The starting design is a 123-residue nanobody that finds no well-defined position on its target, a VRR-NUC domain protein from Bacillota. All structures and effects on binding described here are computed, and none has been tested by experiment.

Target sequence: MPRVKESEIEARLVRGVKALGGVAYKFVSPGNVGVPDRVVVLPGGRVIFVELKAEGGRLSPMQRQQLARLRRLGADACEVKSETGVARFLEECCNRLEGGDAQ

Starting design: QLQLQESGPGLVKPSETLSLTCTVSGGRINRPVFYWGWIRQPPGKGLEWIGHIGHDGSTNYNPSLENRVTISVDTSKNQFSLKLSSVTAADTAVYYCARGLAFDEDPLRYDYRGQGTLVTVSS

The predicted pose of the binder on its target:
Amino acid sequence: MPRVKESEIEARLVRGVKALGGVAYKFVSPGNVGVPDRVVVLPGGRVIFVELKAEGGRLSPMQRQQLARLRRLGADACEVKSETGVARFLEECCNRLEGGDAQ
Amino acid sequence: QLQLQESGPGLVKPSETLSLTCTVSGGRINRPVFYWGWIRQPPGKGLEWIGHIGHDGSTNYNPSLENRVTISVDTSKNQFSLKLSSVTAADTAVYYCARGLAFDEDPLRYDYRGQGTLVTVSS
């Protein structure tokens, strides 16, 4: 039974993005509650906003609203939950870096 | 969708070499964030890590098996393989191929695993 904190999930994302040649900066927008935790920038300039959650965690209403707003504006924005979610996110990043054969 | 499929003989004679291949589809094996591994489950026992190989060909093996294990990758076929030499009845198990993150410290933590294939070591 894994007991994985959100901070460990975040660290895994940061390390995985770095291994792909990208960066995962903390995202802060003073006065705007619920913005995603990280901005991922991949080689080639693709930007993805990421909200991180541990297993069992749920988006707050404000977090859900912010993700929906970013997506409506055409940005890549997603929730990444648990260790499994990080692995799937990194796989999707790999797909995008390879020219989007599965887009 | 990433899929992993084990293939190889289900019956191996004692003292011979167990040889399995994992075919990966829906994703590429040559990616820097992933390790490709082999695990097994003997009848009535827990999972045992055999070893894994990274995109750069680097290998890590379970110390209890390392003298008998070779894991290799064929990027042109998008496959990786296991050879376990000098098998005995103790090597009878369900063998799984699997994918994990390269920076993960737990050798049994995988995000994808094949269906498994039973290999019986018997005369």

Residues are numbered sequentially along each chain, not by an antibody scheme.

## Design 1: Phe103Asp

Phe103 lies in the binder's CDR3 loop and has no contacts that can be assigned in the starting design. The Phe103Asp mutation is predicted to compromise affinity for the target. The variant also lacks a reliable pose, so no contact explains the cost of trading a ring for a carboxylate.

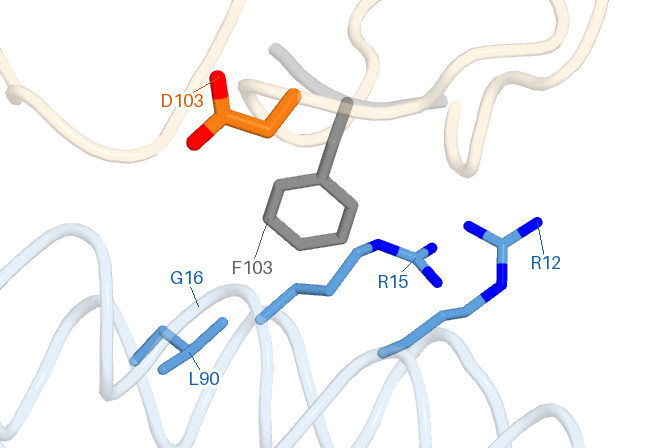
Phe103Asp, with the old side chain in gray, the new one in orange, and target residues Arg12, Arg15, Gly16 and Leu90 in blue. Dashes in these pictures mark polar contacts in a single prediction; a bond that most other predictions lack is treated as absent in the text.

## Design 2: Arg109Lys

Arg109 of CDR3, likewise without defined partners, becomes lysine. Predicted binding stays about level, and the starting design remains the current lead. Lys109 forms a salt bridge with target Glu83 while lying near the positive charge of target Arg12. Keeping the charge probably makes the exchange tolerable.

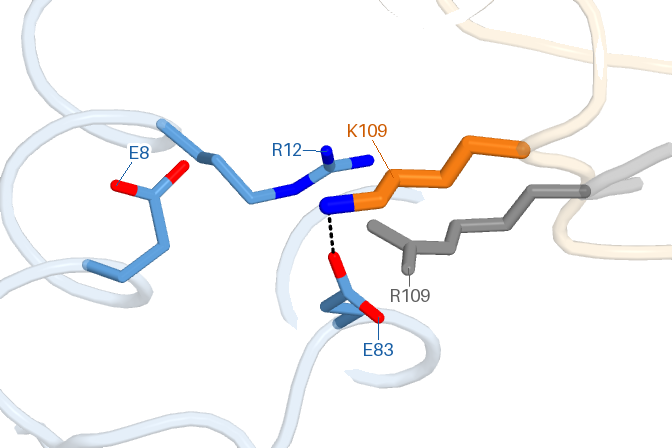
Arg109Lys, with target Glu8, Arg12 and Glu83.

## Design 3: Asp104Glu

This mutation lengthens an acidic CDR3 side chain whose contacts are undefined. With Asp104Glu, the modeled binder appears to bind the target about as tightly, and the change is not kept. Its placement remains uncertain, leaving little to interpret beyond the similarity of the two acids.

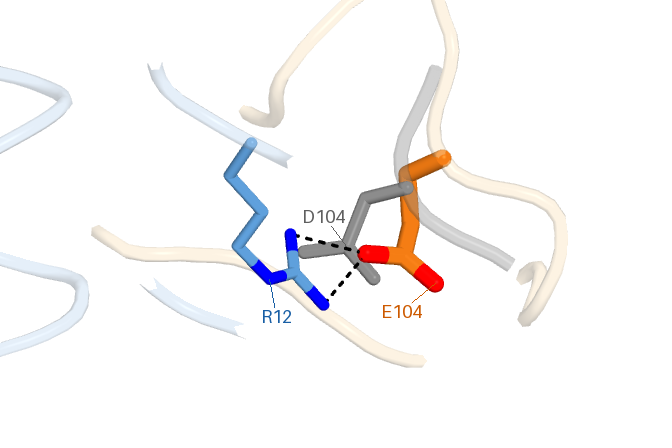
Asp104Glu, with target Arg12.

## Design 4: Asp111His

Asp111 of CDR3, which has no assignable contacts, gives way to histidine. The binder with Asp111His is predicted to outbind the current lead and takes its place. The complex now has a defined pose, in which His111 rests against target Ala87. A largely neutral ring plausibly suits this small nonpolar residue better than a carboxylate, which is costly to remove from water.

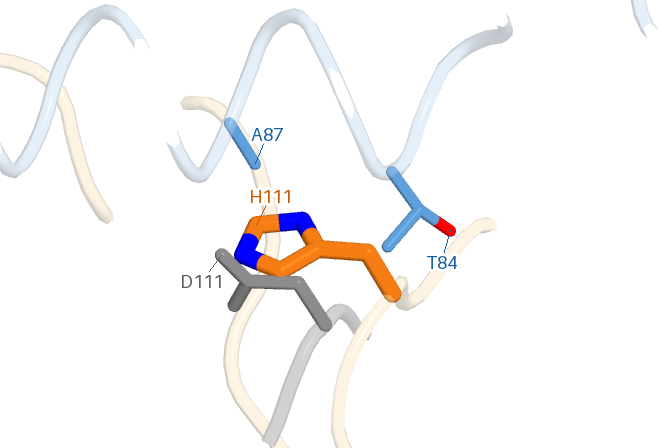
Asp111His, with target Thr84 and Ala87.

## Design 5: Phe34Lys + Phe103Gln

In the current lead, Phe34 of CDR1 lies against target Glu91, and Phe103 covers target Arg12, Arg15, Gly16 and Leu90. Given Phe34Lys + Phe103Gln, the variant is expected to fall far short of the lead in binding. It no longer settles into a reliable pose. Lost aromatic packing is a likely cause, though the cost cannot be divided between the two mutations.

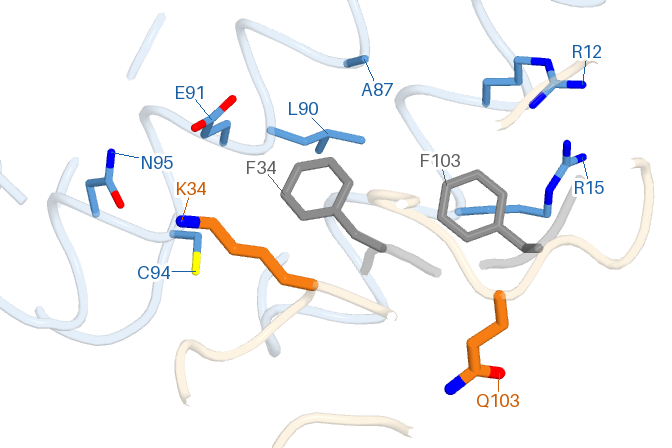
Phe34Lys + Phe103Gln, with target residues including Arg12, Arg15, Leu90 and Glu91.

## Design 6: Leu101Phe

Leu101 of CDR3 touches target Ala87. The Leu101Phe mutation greatly boosts predicted affinity and is carried forward. Phe101 keeps Ala87 and also reaches target Arg12, Val86 and Leu90, which suggests that the broad ring fills a space between helices that leucine only partly occupies.

Elsewhere in the binder, Arg28 gains a backbone hydrogen bond with target Glu91, and Phe34 meets target Ala87. His111 now packs against target Glu83, while Arg109 ceases to do so.

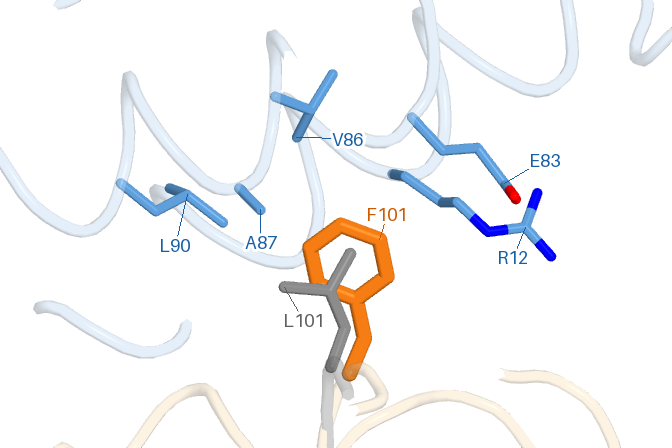
Leu101Phe, with target Arg12, Glu83, Val86, Ala87 and Leu90.

## Design 7: Arg109Glu

Binder Arg109 now forms salt bridges with target Glu8 and Glu83, close to target Arg12. Given Arg109Glu, predicted binding drops. Glu109 pairs with Arg12, but gives up the former bridges and brings negative charge near Glu83. Although binder Asp104 is no longer close to Glu83, this patch of mixed charge seems on balance to prefer a cation at position 109.

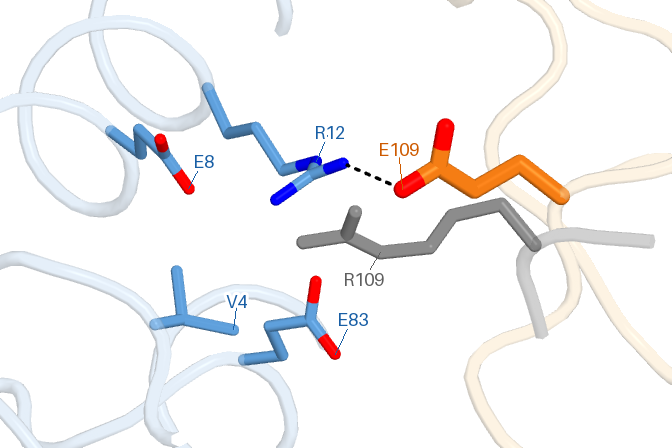
Arg109Glu, with target Val4, Glu8, Arg12 and Glu83.

## Design 8: Val33Lys

Val33 of CDR1 sits against target Leu20. With Val33Lys, the modeled binder appears to bind much less tightly. Lys33 touches target Leu20 and Cys94, and the pose shifts. New contacts arise, such as binder Phe103 with target Ala19, but binder Arg28, Arg31 and Phe34 lose their respective contacts with target Glu91, Cys94 and Ala87. A long, charged side chain probably cannot fit this nonpolar spot without displacing the binder.

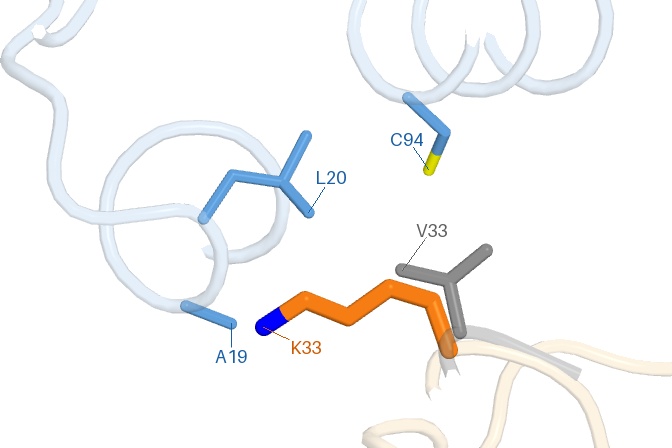
Val33Lys, with the old binder laid onto the new pose beside target Ala19, Leu20 and Cys94.

## Design 9: His111Lys

Binder His111 lies against target Glu83 and Ala87. The binder with His111Lys is predicted to underperform the current lead. Lys111 touches Glu83 without forming a salt bridge and lets go of Ala87. Binder Phe103 also loses its backbone hydrogen bond with target Arg15, and Arg109 its bridge to target Glu8. The fit of a compact ring seems to matter more here than a complementary charge.

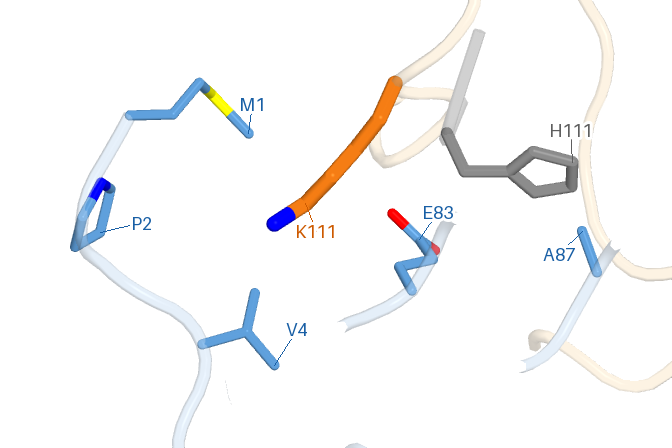
His111Lys, with target Met1, Pro2, Val4, Glu83 and Ala87.

## Design 10: Phe101Arg

The ring of binder Phe101 contacts target Arg12, Val86, Ala87 and Leu90. Given Phe101Arg, the variant is expected to fall far below the current lead in binding. No dependable pose remains. Arginine would put a positive charge among nonpolar side chains and next to Arg12, a likely source of the penalty.

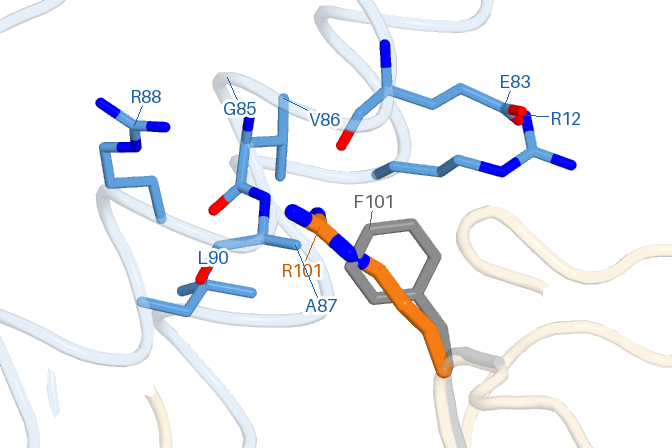
Phe101Arg, laid onto the earlier design's pose, with target residues including Arg12, Val86, Ala87 and Leu90.

## Design 11: Pro32Ile

Pro32 of CDR1 only grazes target Leu20 and Cys94. The Pro32Ile mutation boosts predicted affinity and joins the lead. Ile32 makes similarly light contact, now with target Ala19 and Leu20, so the contacts do not explain the gain. Replacing proline may let the loop adopt a more favorable shape.

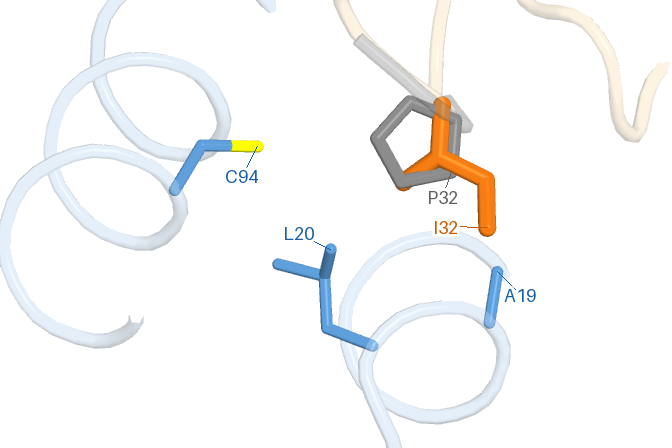
Pro32Ile, with target Ala19, Leu20 and Cys94.

## Design 12: Asp104Trp

Binder Asp104 forms a salt bridge with target Arg12, though it also lies near the negative charge of target Glu83. Given Asp104Trp, computed binding drops. Trp104 spreads across target Ala11, Arg12 and Arg15, but the added packing apparently does not repay the lost ion pair.

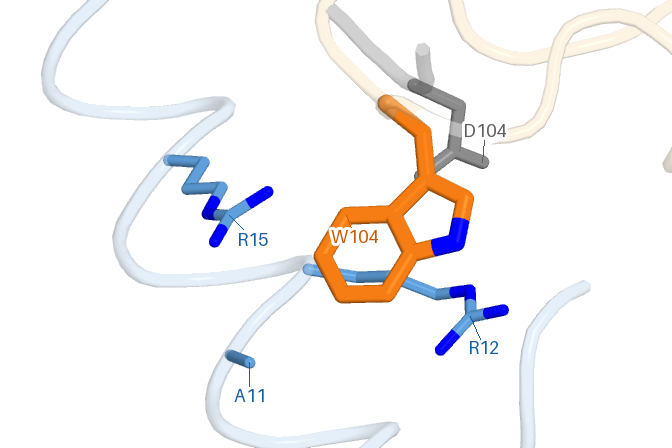
Asp104Trp, with target Ala11, Arg12 and Arg15.

## Design 13: Val33Arg

In the current lead, Val33 nestles against target Leu20 and Leu90. With Val33Arg, the modeled binder appears to bind far less tightly. It can no longer be placed reliably on the target. As with lysine, the likely trouble is a long, charged side chain at a site that suits a small hydrophobic one.

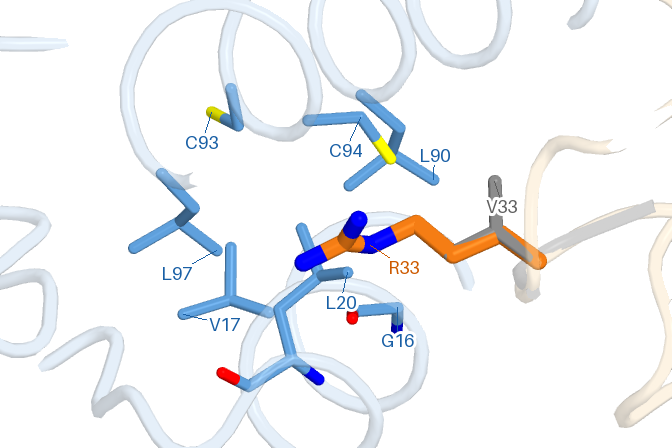
Val33Arg, laid onto the earlier design's pose, with target residues including Gly16, Leu20, Leu90 and Cys94.

## Design 14: Arg31Leu

Arg31 of CDR1 forms salt bridges with target Glu91 and Glu98, touches Cys94 and hydrogen bonds to Asn95. The binder with Arg31Leu roughly matches the current lead in predicted binding, and the mutation is not kept.

Leu31 rests on target Glu91 and Cys94. Binder Arg28 picks up a hydrogen bond to target Asn95 and binder Val33 reaches Cys94, while binder Arg99 loses its bridge to Glu91. The new contacts may offset the lost ion pairs, which often contribute little when exposed to water.

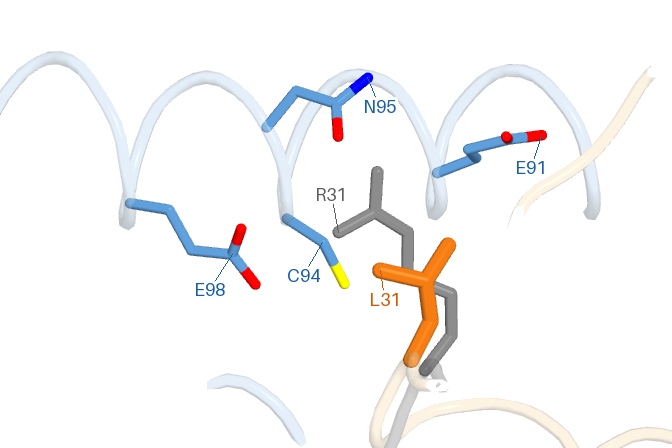
Arg31Leu, with target Glu91, Cys94, Asn95 and Glu98.

## Design 15: Tyr35Ile + Leu108Gly

Neither Tyr35 of CDR1 nor Leu108 of CDR3 makes lasting contact with the target. Given Tyr35Ile + Leu108Gly, the variant is expected to surpass the current lead in binding, and both mutations are carried forward. The new residues make no consistent contact either, so the interface offers no direct explanation. An effect on loop shape is possible, but neither mutation can be credited alone.

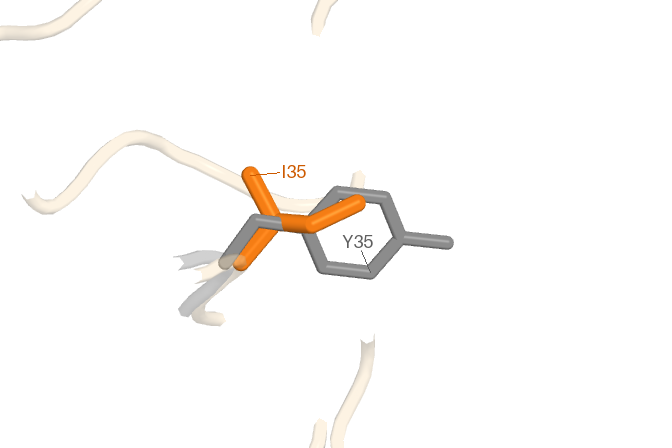
Tyr35Ile, with no target residue close enough to be drawn.

## Design 16: Phe103Glu

Binder Phe103 lies across target Arg12, Arg15, Gly16 and Leu90 and makes a backbone hydrogen bond with Arg15. The Phe103Glu mutation compromises predicted affinity. Glu103 retains only the packing against Arg15, while binder Val33 gains contact with Gly16. The acid forms no salt bridge with either arginine, which suggests that they serve here mainly as a surface for the ring.

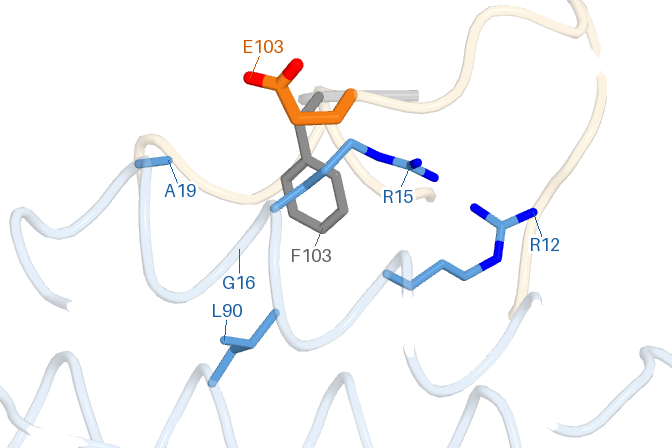
Phe103Glu, with target Arg12, Arg15, Gly16, Ala19 and Leu90.

## Design 17: Phe103Met

The same ring, spanning target Arg12, Arg15, Gly16 and Leu90, is exchanged for a flexible nonpolar chain. Given Phe103Met, predicted binding drops. Met103 still touches Arg15 and Gly16 but loses Arg12, Leu90 and the backbone hydrogen bond. Hydrophobicity alone seems insufficient without the breadth of the ring.

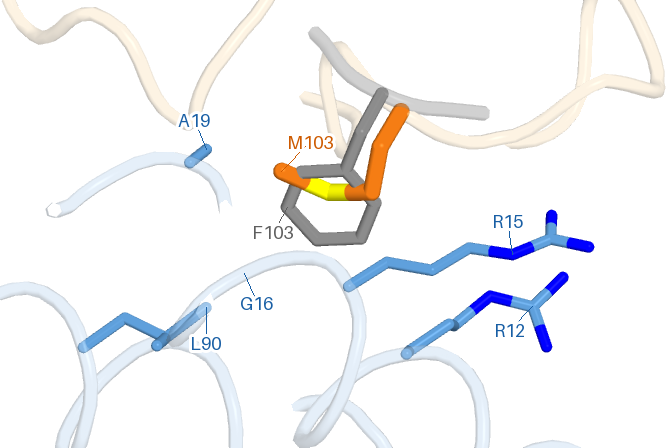
Phe103Met, with target Arg12, Arg15, Gly16, Ala19 and Leu90.

## The resulting binder

The best design overall is design 15, which carries Pro32Ile + Tyr35Ile + Leu101Phe + Leu108Gly + Asp111His. It has a well-defined modeled interface and is predicted to bind far better than the starting design.

Final sequence: QLQLQESGPGLVKPSETLSLTCTVSGGRINRIVFIWGWIRQPPGKGLEWIGHIGHDGSTNYNPSLENRVTISVDTSKNQFSLKLSSVTAADTAVYYCARGFAFDEDPGRYHYRGQGTLVTVSS

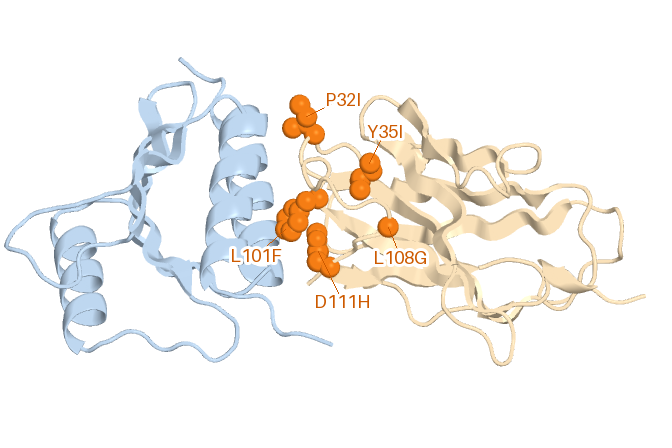
The whole final complex, with the target in pale blue, the binder in pale orange, and side chains that differ from the start as orange spheres.

## What this target wants

The predictions favor a binder that lays rings and small hydrophobic groups across the target's helical face, formed by the stretches from Arg12 to Leu20 and from Glu83 to Glu98. In CDR3, phenylalanine is preferred at position 101, against target Val86, Ala87 and Leu90, and at 103, over target Arg12, Arg15 and Gly16. Histidine at 111, beside target Ala87, does better than aspartate or lysine. In CDR1, the compact Val33 suits target Leu20 and Leu90. Phe34 adds packing, though its contribution is not tested alone.

Around this core, the predictions favor an acid at binder position 104 to pair with target Arg12, and a cation at 109 to pair with target Glu83. Binder Arg28, Arg31 and Arg99 meet the acidic patch of target Glu91 and Glu98, although leucine serves about as well at 31. Ile32 and the pair Ile35 and Gly108 are also favored, for reasons the contacts do not reveal.

The changes to avoid are long cations at binder positions 33 and 101, loss of the ring at 103, charge reversal at 109, and trading the salt bridge at 104 for bulk. An opposite charge nearby on the target is not, in these models, reason enough to give up a well-fitted ring.